User: A LytTr DNA-binding domain from Eubacteriales offers a sheet of methionines and aromatics edged with charged residues. How can a 64-residue minibinder cover the greasy part while satisfying the polar rim?

The target sequence is: MKDEKYIPVICGKEAAKVKVSDVVMVMKDKRKLRIVTDKKEYDYYERMERVEPFLDSRFFCCLKGCYINMEKVVSMTDQMIYFDNGFKFGLGRQNFIRARQRYKLYLKKTEINEKKACNCKQNSI

The starting binder is: ERIEELRSLIRRLRMRLARYEAEMQEIAARGGSEEEEAELNRRYIRVWIEKRRAERRLAAALNQ

Co-folded model of the target and the binder:
């Protein structure tokens, strides 16, 4: 069984476990931390350092105080990052080049893993 | 009243998001500072979250 990782989110009037695989992005805005997921969005007082240890290799720090989940990215073009939930994120030229390079590596690694699994199925016509 | 108010709110928020997207493209073209880019994305996220919450409220209202 695969252990599912969760981020504990404590907003004054609620506490929740947020599934890491559902997270689209995490952004710091002054004292508030914003977490966008497939299901809902959390906006609460918290330090990024408290959440960072829960973010695995799917996440990339594209700006200071902003992590994106590359698994949720559909495309990166024209200095824009497009996510599968309709969210969009714009980066300056240098940060976009780094993000696109990292995304290409992520896609290449994912493609290799899928080809290894697929070879067992794709042995016949 | 409540359904139409939500539809109107969602339309306004969608228009605001479209304007922010245009500003993002404009800054990308002229090479704005990282501070400028970060602030614009923070504003976009704020409005995007508000729109998604309104959309969920509308869906719930329509499901009754």
């Amino acid at each position: 069984m695969k252990d599912e990782k969760y981020i504990p989110v404590i907003c004054g009037k609620e506490a929740a476990k947020v599934k890491v695989s559902d997270v689209v992005m995490v952004m710091k805005d002054k004292r508030k931390l914003r977490i966008v997921t497939d299901k809902k969005e959390y906006d609460y007082y918290e330090r990024m350092e408290r959440v960072e240890p829960f973010l695995d290799s799917r996440f990339f720090c594209c700006l200071k105080g902003c992590y994106i989940n590359m698994e949720k990215v559909v495309s990166m073009t024209d200095q824009m990052i497009y996510f599968d939930n309709g969210f969009k994120f714009g980066l300056g030229r240098q940060n976009f080049i780094r993000a696109r390079q990292r995304y290409k590596l992520y896609l290449k690694k994912t493609e290799i893993n899928e080809k290894k699994a697929c070879n067992c199925k794709q042995n016949s016509i | 009243e409540r359904i139409e108010e939500l539809r109107s709110l969602i339309r306004r928020l969608r228009m605001r998001l479209a304007r922010y997207e245009a500003e993002m493209q404009e800054i990308a073209a002229r090479g704005g500072s990282e501070e400028e880019e970060a602030e614009l994305n923070r504003r976009y996220i704020r409005v995007w979250i508000e729109k998604r919450r309104a959309e969920r409220r509308l869906a719930a209202a329509l499901n009754q």

Reply: It lays helix 2 across the target's M27, F87 and F89, while helix 1 reaches M80 and K88. All structures and outcomes here are unverified predictions from a structural model, not measurements. Each trial is compared with the incumbent, the best design so far.

User: Do E21K, Q25R and R42M together strengthen binding?

Reply: No, predicted binding weakens. Binder E21 loses its salt bridge to target K88, and neither K21 nor R25 finds a steady partner. M42 still touches target M27 but cannot pair with D29 as arginine does. The lost charge pairs may matter, but no mutation is isolated.

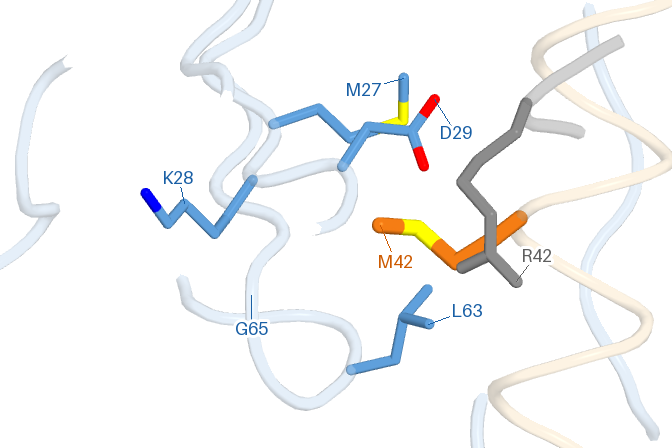
R42M near target M27, D29 and L63, with the old side chain gray, the new one orange and target residues blue. These views use one predicted model apiece and draw its polar contacts as dashes; some don't hold up in repeat predictions, and the text doesn't count them.

User: What does Y44L do to affinity?

Reply: It lowers predicted affinity. The tyrosine on helix 2 lies against target F87 and K88, whereas leucine keeps only F87. A broad ring probably spans them better.

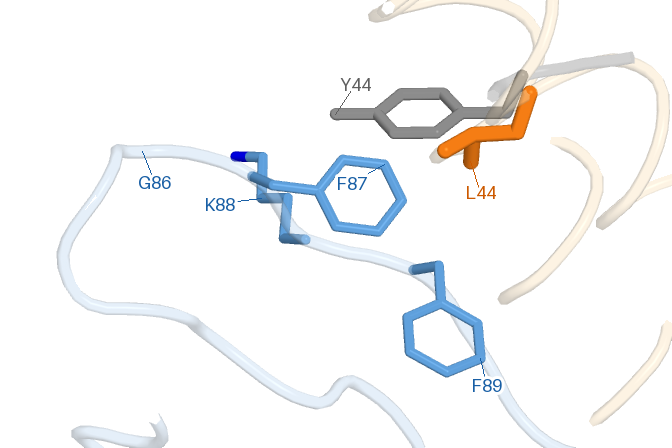
Y44L beside target F87 and K88.

User: Can M24G, Y44F and I49R be regarded as beneficial?

Reply: No, they are predicted to be very detrimental. The originals touch target M80, F87 with K88, and E41 respectively. The variant has no reliable docking, so its contacts cannot identify a cause, though glycine both removes a side chain and tends to loosen helices.

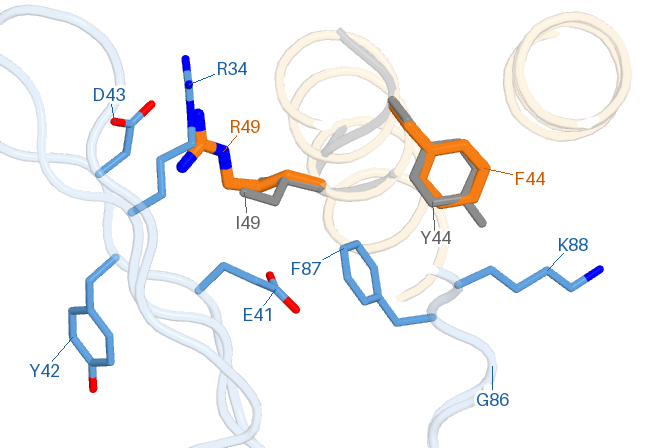
I49R and Y44F laid onto the earlier design's pose, near target R34, E41, F87 and K88.

User: Is the M24K, Y44R, R46Q variant a gain or a loss?

Reply: Seemingly a large loss, again with no dependable modelled placement. Charges replace the side chains covering target M80 and F87, and the one pairing with D29 turns neutral. Any of these could contribute.

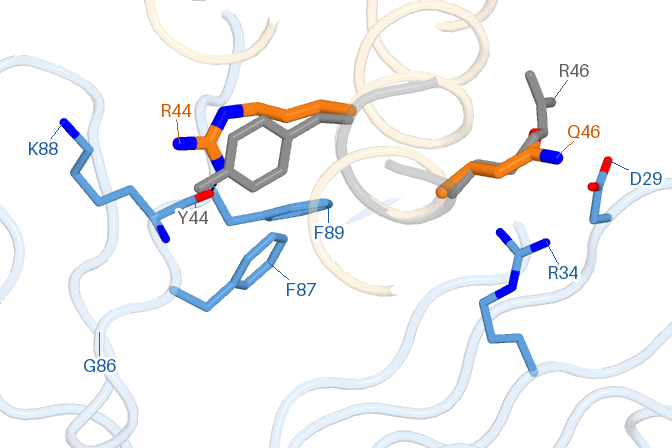
Y44R and R46Q with target D29, R34, F87 and K88.

User: Should I expect R46Q alone to boost binding?

Reply: No, expect a decline. Binder R46 forms a salt bridge with target D29 while sitting near the like-charged R34. Glutamine merely grazes R34, so losing the attraction apparently outweighs relieving the repulsion.

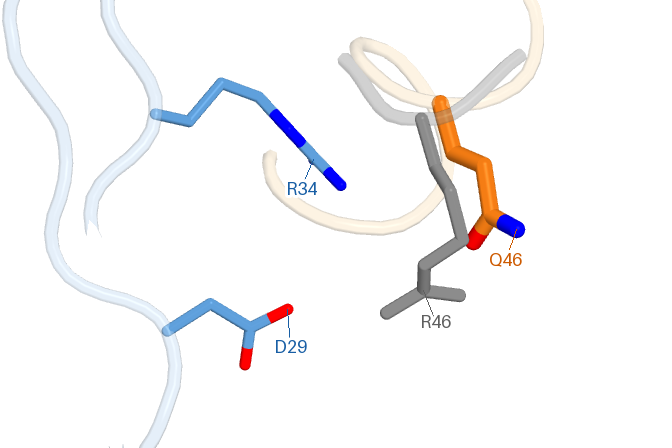
R46Q beside target D29 and R34.

User: Does N41M strengthen binding?

Reply: No, predicted binding stays about the same. Midway along helix 2, asparagine touches target F89 and hydrogen-bonds to the G90 backbone. Methionine gives up that bond but reaches M27 and L63 as well as F89, plausibly an even trade.

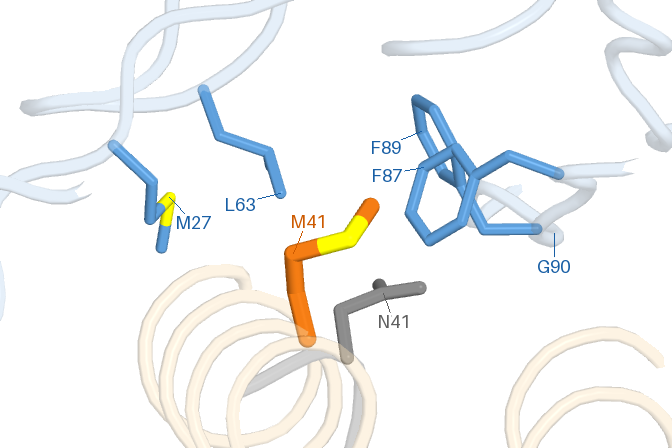
N41M among target M27, L63, F89 and G90.

User: What does I45F do to affinity?

Reply: It lowers computed affinity. Binder I45 nestles against target M25, M27 and F87. Phenylalanine keeps the methionines but swaps F87 for F89, and contacts shift as far away as helix 1. The rigid ring may be too bulky here.

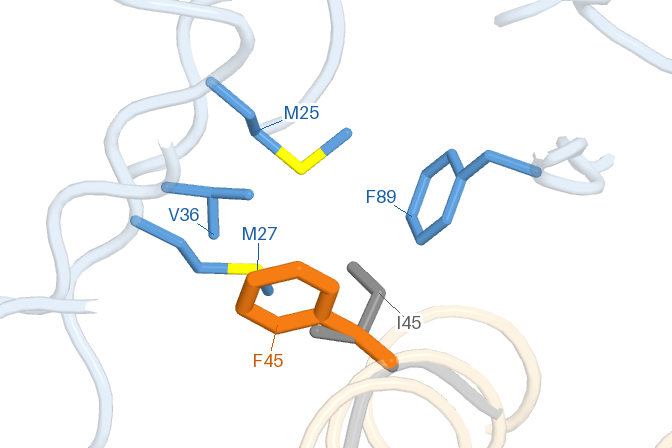
I45F with the old binder laid onto the new pose, near target M25, M27, V36 and F89.

User: Can R46S with R53L be regarded as beneficial?

Reply: No, the pair is predicted to be highly detrimental. S46 hydrogen-bonds to target R34 instead of pairing with D29, and L53 loses arginine's bond to the target's E41 backbone. Binder R42 also leaves M27 and D29, so this polar edge seems to come loose.

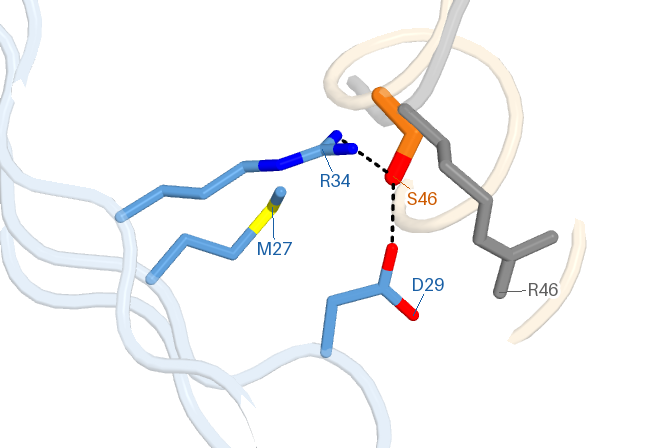
R46S with the old binder laid onto the new pose, near target M27, D29 and R34.

User: Is I45L a gain or a loss?

Reply: Seemingly a gain in predicted binding, and it becomes the incumbent. Leucine retains target M25, M27 and F87 and adds R34, which binder R46 and I49 now also touch. Branching farther from the backbone probably suits both this patch and the helix.

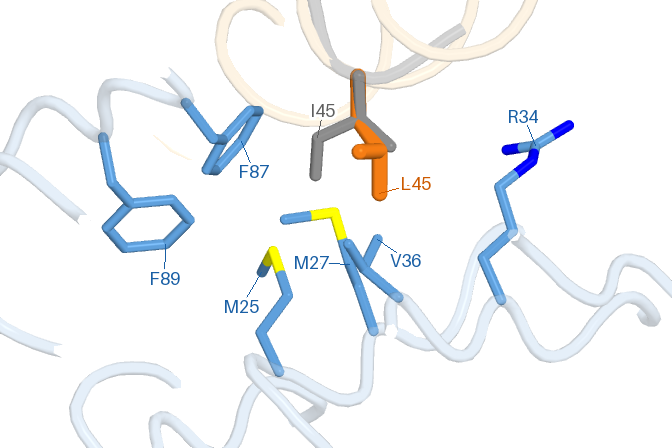
I45L among target M25, M27, R34 and F87.

User: Should I expect A38Q to boost binding?

Reply: No, expect no change. Alanine on helix 2 hardly reaches target L63, whereas glutamine rests against it and hydrogen-bonds to the K64 backbone. Binder R42 meanwhile loses its salt bridge to target D29, perhaps cancelling the benefit. The incumbent stays.

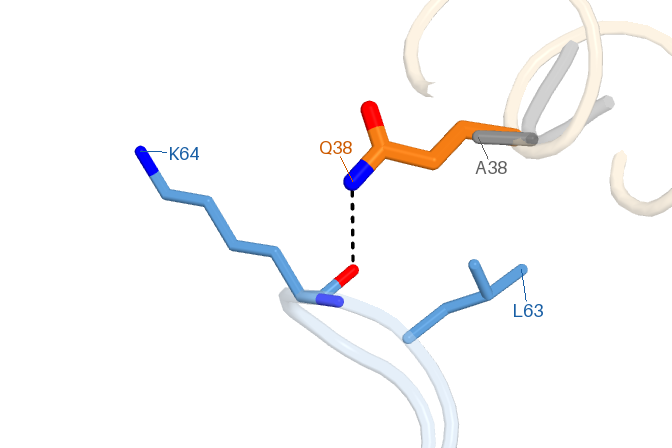
A38Q beside target L63 and K64.

User: Do E37Q and Y44F together strengthen binding?

Reply: Yes, predicted binding strengthens, and both are carried forward. Binder E37 touches target L91 and G92 and hydrogen-bonds to the G92 backbone and N95. Q37 drops those bonds and settles against G90 and L91, while binder E34 gains contact with G92 and N95. F44 keeps tyrosine's contacts with target F87 and K88. Shedding a charge and a hydroxyl may make burial easier, but neither mutation can claim the credit.

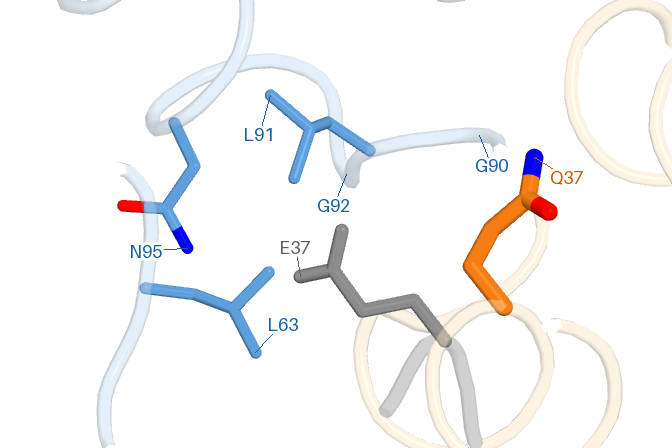
E37Q near target G90, L91, G92 and N95.

User: What do L45M and I49T do to affinity?

Reply: They lower predicted affinity sharply. M45 touches target M25, M27, V36 and F87, and T49 keeps E41, but both lose their predecessors' contact with R34. Binder E34 also slips against target G92 and N95. Uncovering R34 may contribute, though the two mutations cannot be separated.

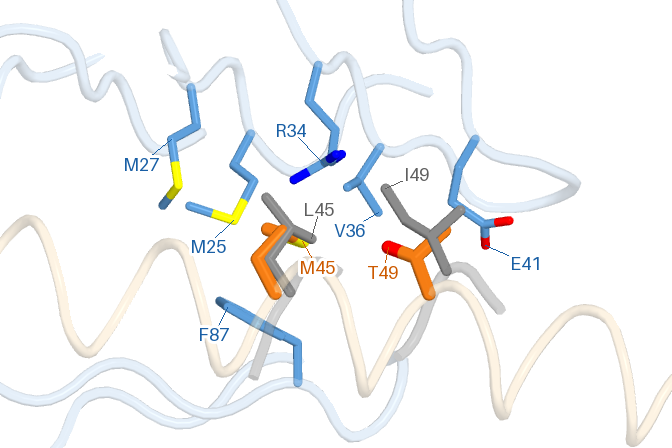
L45M and I49T near target M25, M27, R34, V36, E41 and F87.

User: Can Q25R alone be regarded as beneficial?

Reply: No, it is predicted to be inconsequential and is not kept. On helix 1, glutamine's contact with target M80 gives way to a hydrogen bond from arginine to Y82, apparently of similar worth.

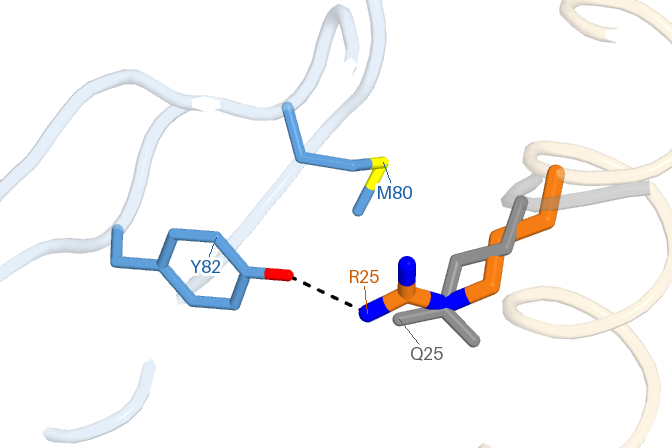
Q25R beside target M80 and Y82.

User: Is A38Q, on the present incumbent, a gain or a loss?

Reply: Seemingly a gain in the model, and it is carried forward. Glutamine again improves on alanine's faint touch with target L63, but now hydrogen-bonds to the G90 backbone rather than K64. Binder R52 also gains a bond to the target's D38 backbone. The arrival of Q37 and F44 may explain why the same mutation fares differently.

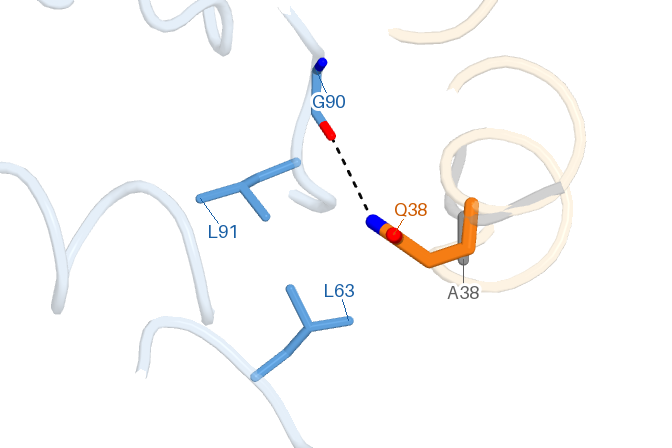
A38Q near target L63, G90 and L91.

User: Should I expect Q38I, N41T and R52S to boost binding?

Reply: No, expect a steep decline. I38 keeps target L63 and T41 keeps F89, but neither bonds to the G90 backbone any longer. S52 hydrogen-bonds to target E41, losing arginine's salt bridge there and its bonds to the T37 and D38 backbone. These combined polar losses are a likely cause.

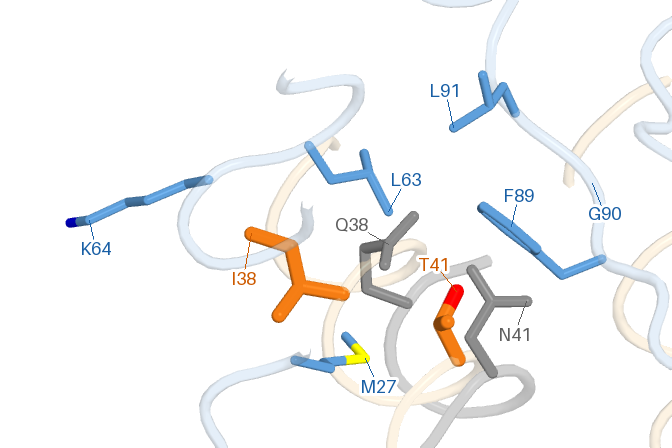
N41T and Q38I near target M27, L63, K64, F89 and G90.

User: Does N41V strengthen binding?

Reply: No, predicted binding gets much weaker. Valine touches target M27 and F89 but cannot hydrogen-bond to G90, and binder M24 and Q25 lose target M80. The earlier methionine also lacked that bond, but reached L63. Valine, short and branched near the backbone like threonine, probably cannot compensate that way.

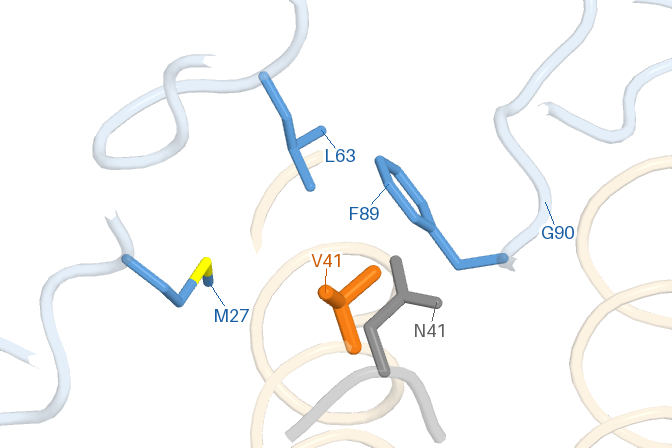
N41V among target M27, L63, F89 and G90.

User: What do R2S, Q25L and I49P do to affinity?

Reply: They raise predicted affinity, giving a new incumbent. Binder position 2 has no steady target contact either way. L25 offers target M80 a greasy partner, and binder E21 takes over glutamine's hydrogen bond to Y82. P49 keeps target E41 but loses R34, and binder R42 lets go of D29. Since proline usually strains helices, the contacts do not fully explain the gain, and no mutation is isolated.

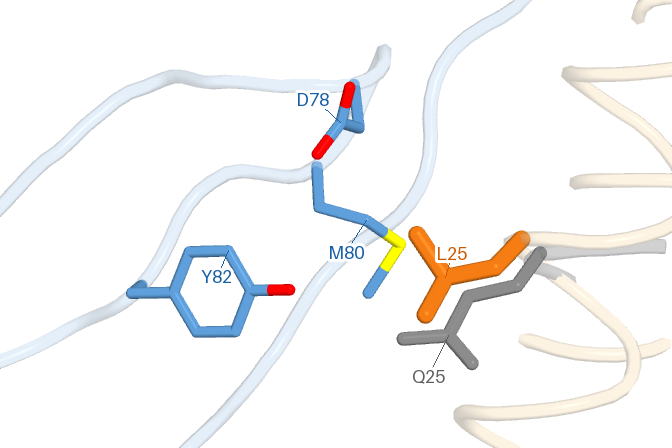
Q25L near target D78, M80 and Y82.

User: Can E21K, E34Q and R52Y be regarded as beneficial?

Reply: No, they are predicted to be strongly detrimental. K21 loses the salt bridge to target K88 and the hydrogen bond to Y82. Q34 keeps target N95 but loses G92, and Y52 forfeits the bond to the D38 backbone. Anchors on both helices go at once, so the blame cannot be divided.

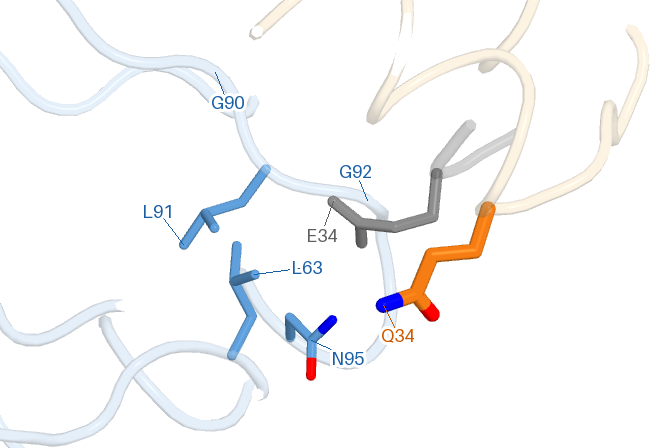
E34Q near target L63, G90, G92 and N95.

User: Which design is best overall, and what does this target want?

Reply: The best carries R2S, Q25L, E37Q, A38Q, Y44F, I45L and I49P. It is predicted to bind far better than the start, with a confidently modelled interface.

Its sequence is: ESIEELRSLIRRLRMRLARYEAEMLEIAARGGSEEEQQELNRRFLRVWPEKRRAERRLAAALNQ

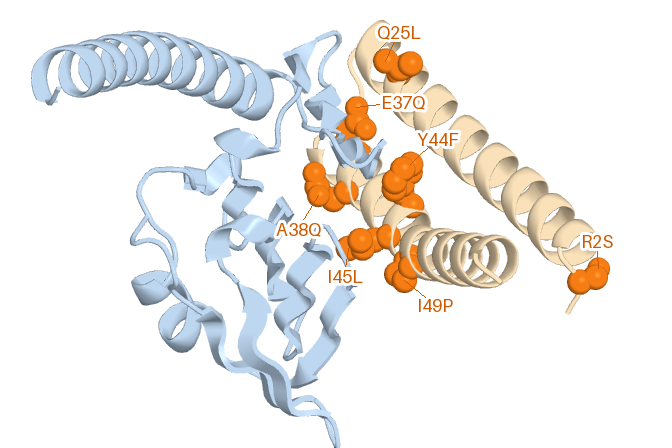
The final complex, with the target pale blue, the binder pale orange and side chains that differ from the start as orange spheres.

The predictions favor a hydrophobic center around target F87, with an aromatic ring at binder position 44 and leucine at 45. Binder W48, never varied, covers the same patch, while M24 and L25 meet target M80.

Around that center, they favor polar side chains that fit the target's backbone and charges. Binder Q38 and N41 bond to G90, with a neutral Q37 alongside, and E34 holds G92 and N95. Binder E21 pairs with target K88, while R52 and R56 reach the D38 and K39 backbone. Several of these preferences rest only on combined mutations.

The predictions discourage valine at binder position 41, leucine at 44, phenylalanine at 45 and, at least in the starting design, glutamine at 46. Both variants with lysine at 21 and both without methionine at 24 also fare badly, though always alongside other mutations. As A38Q suggests, a side chain's predicted value can depend on its neighbors.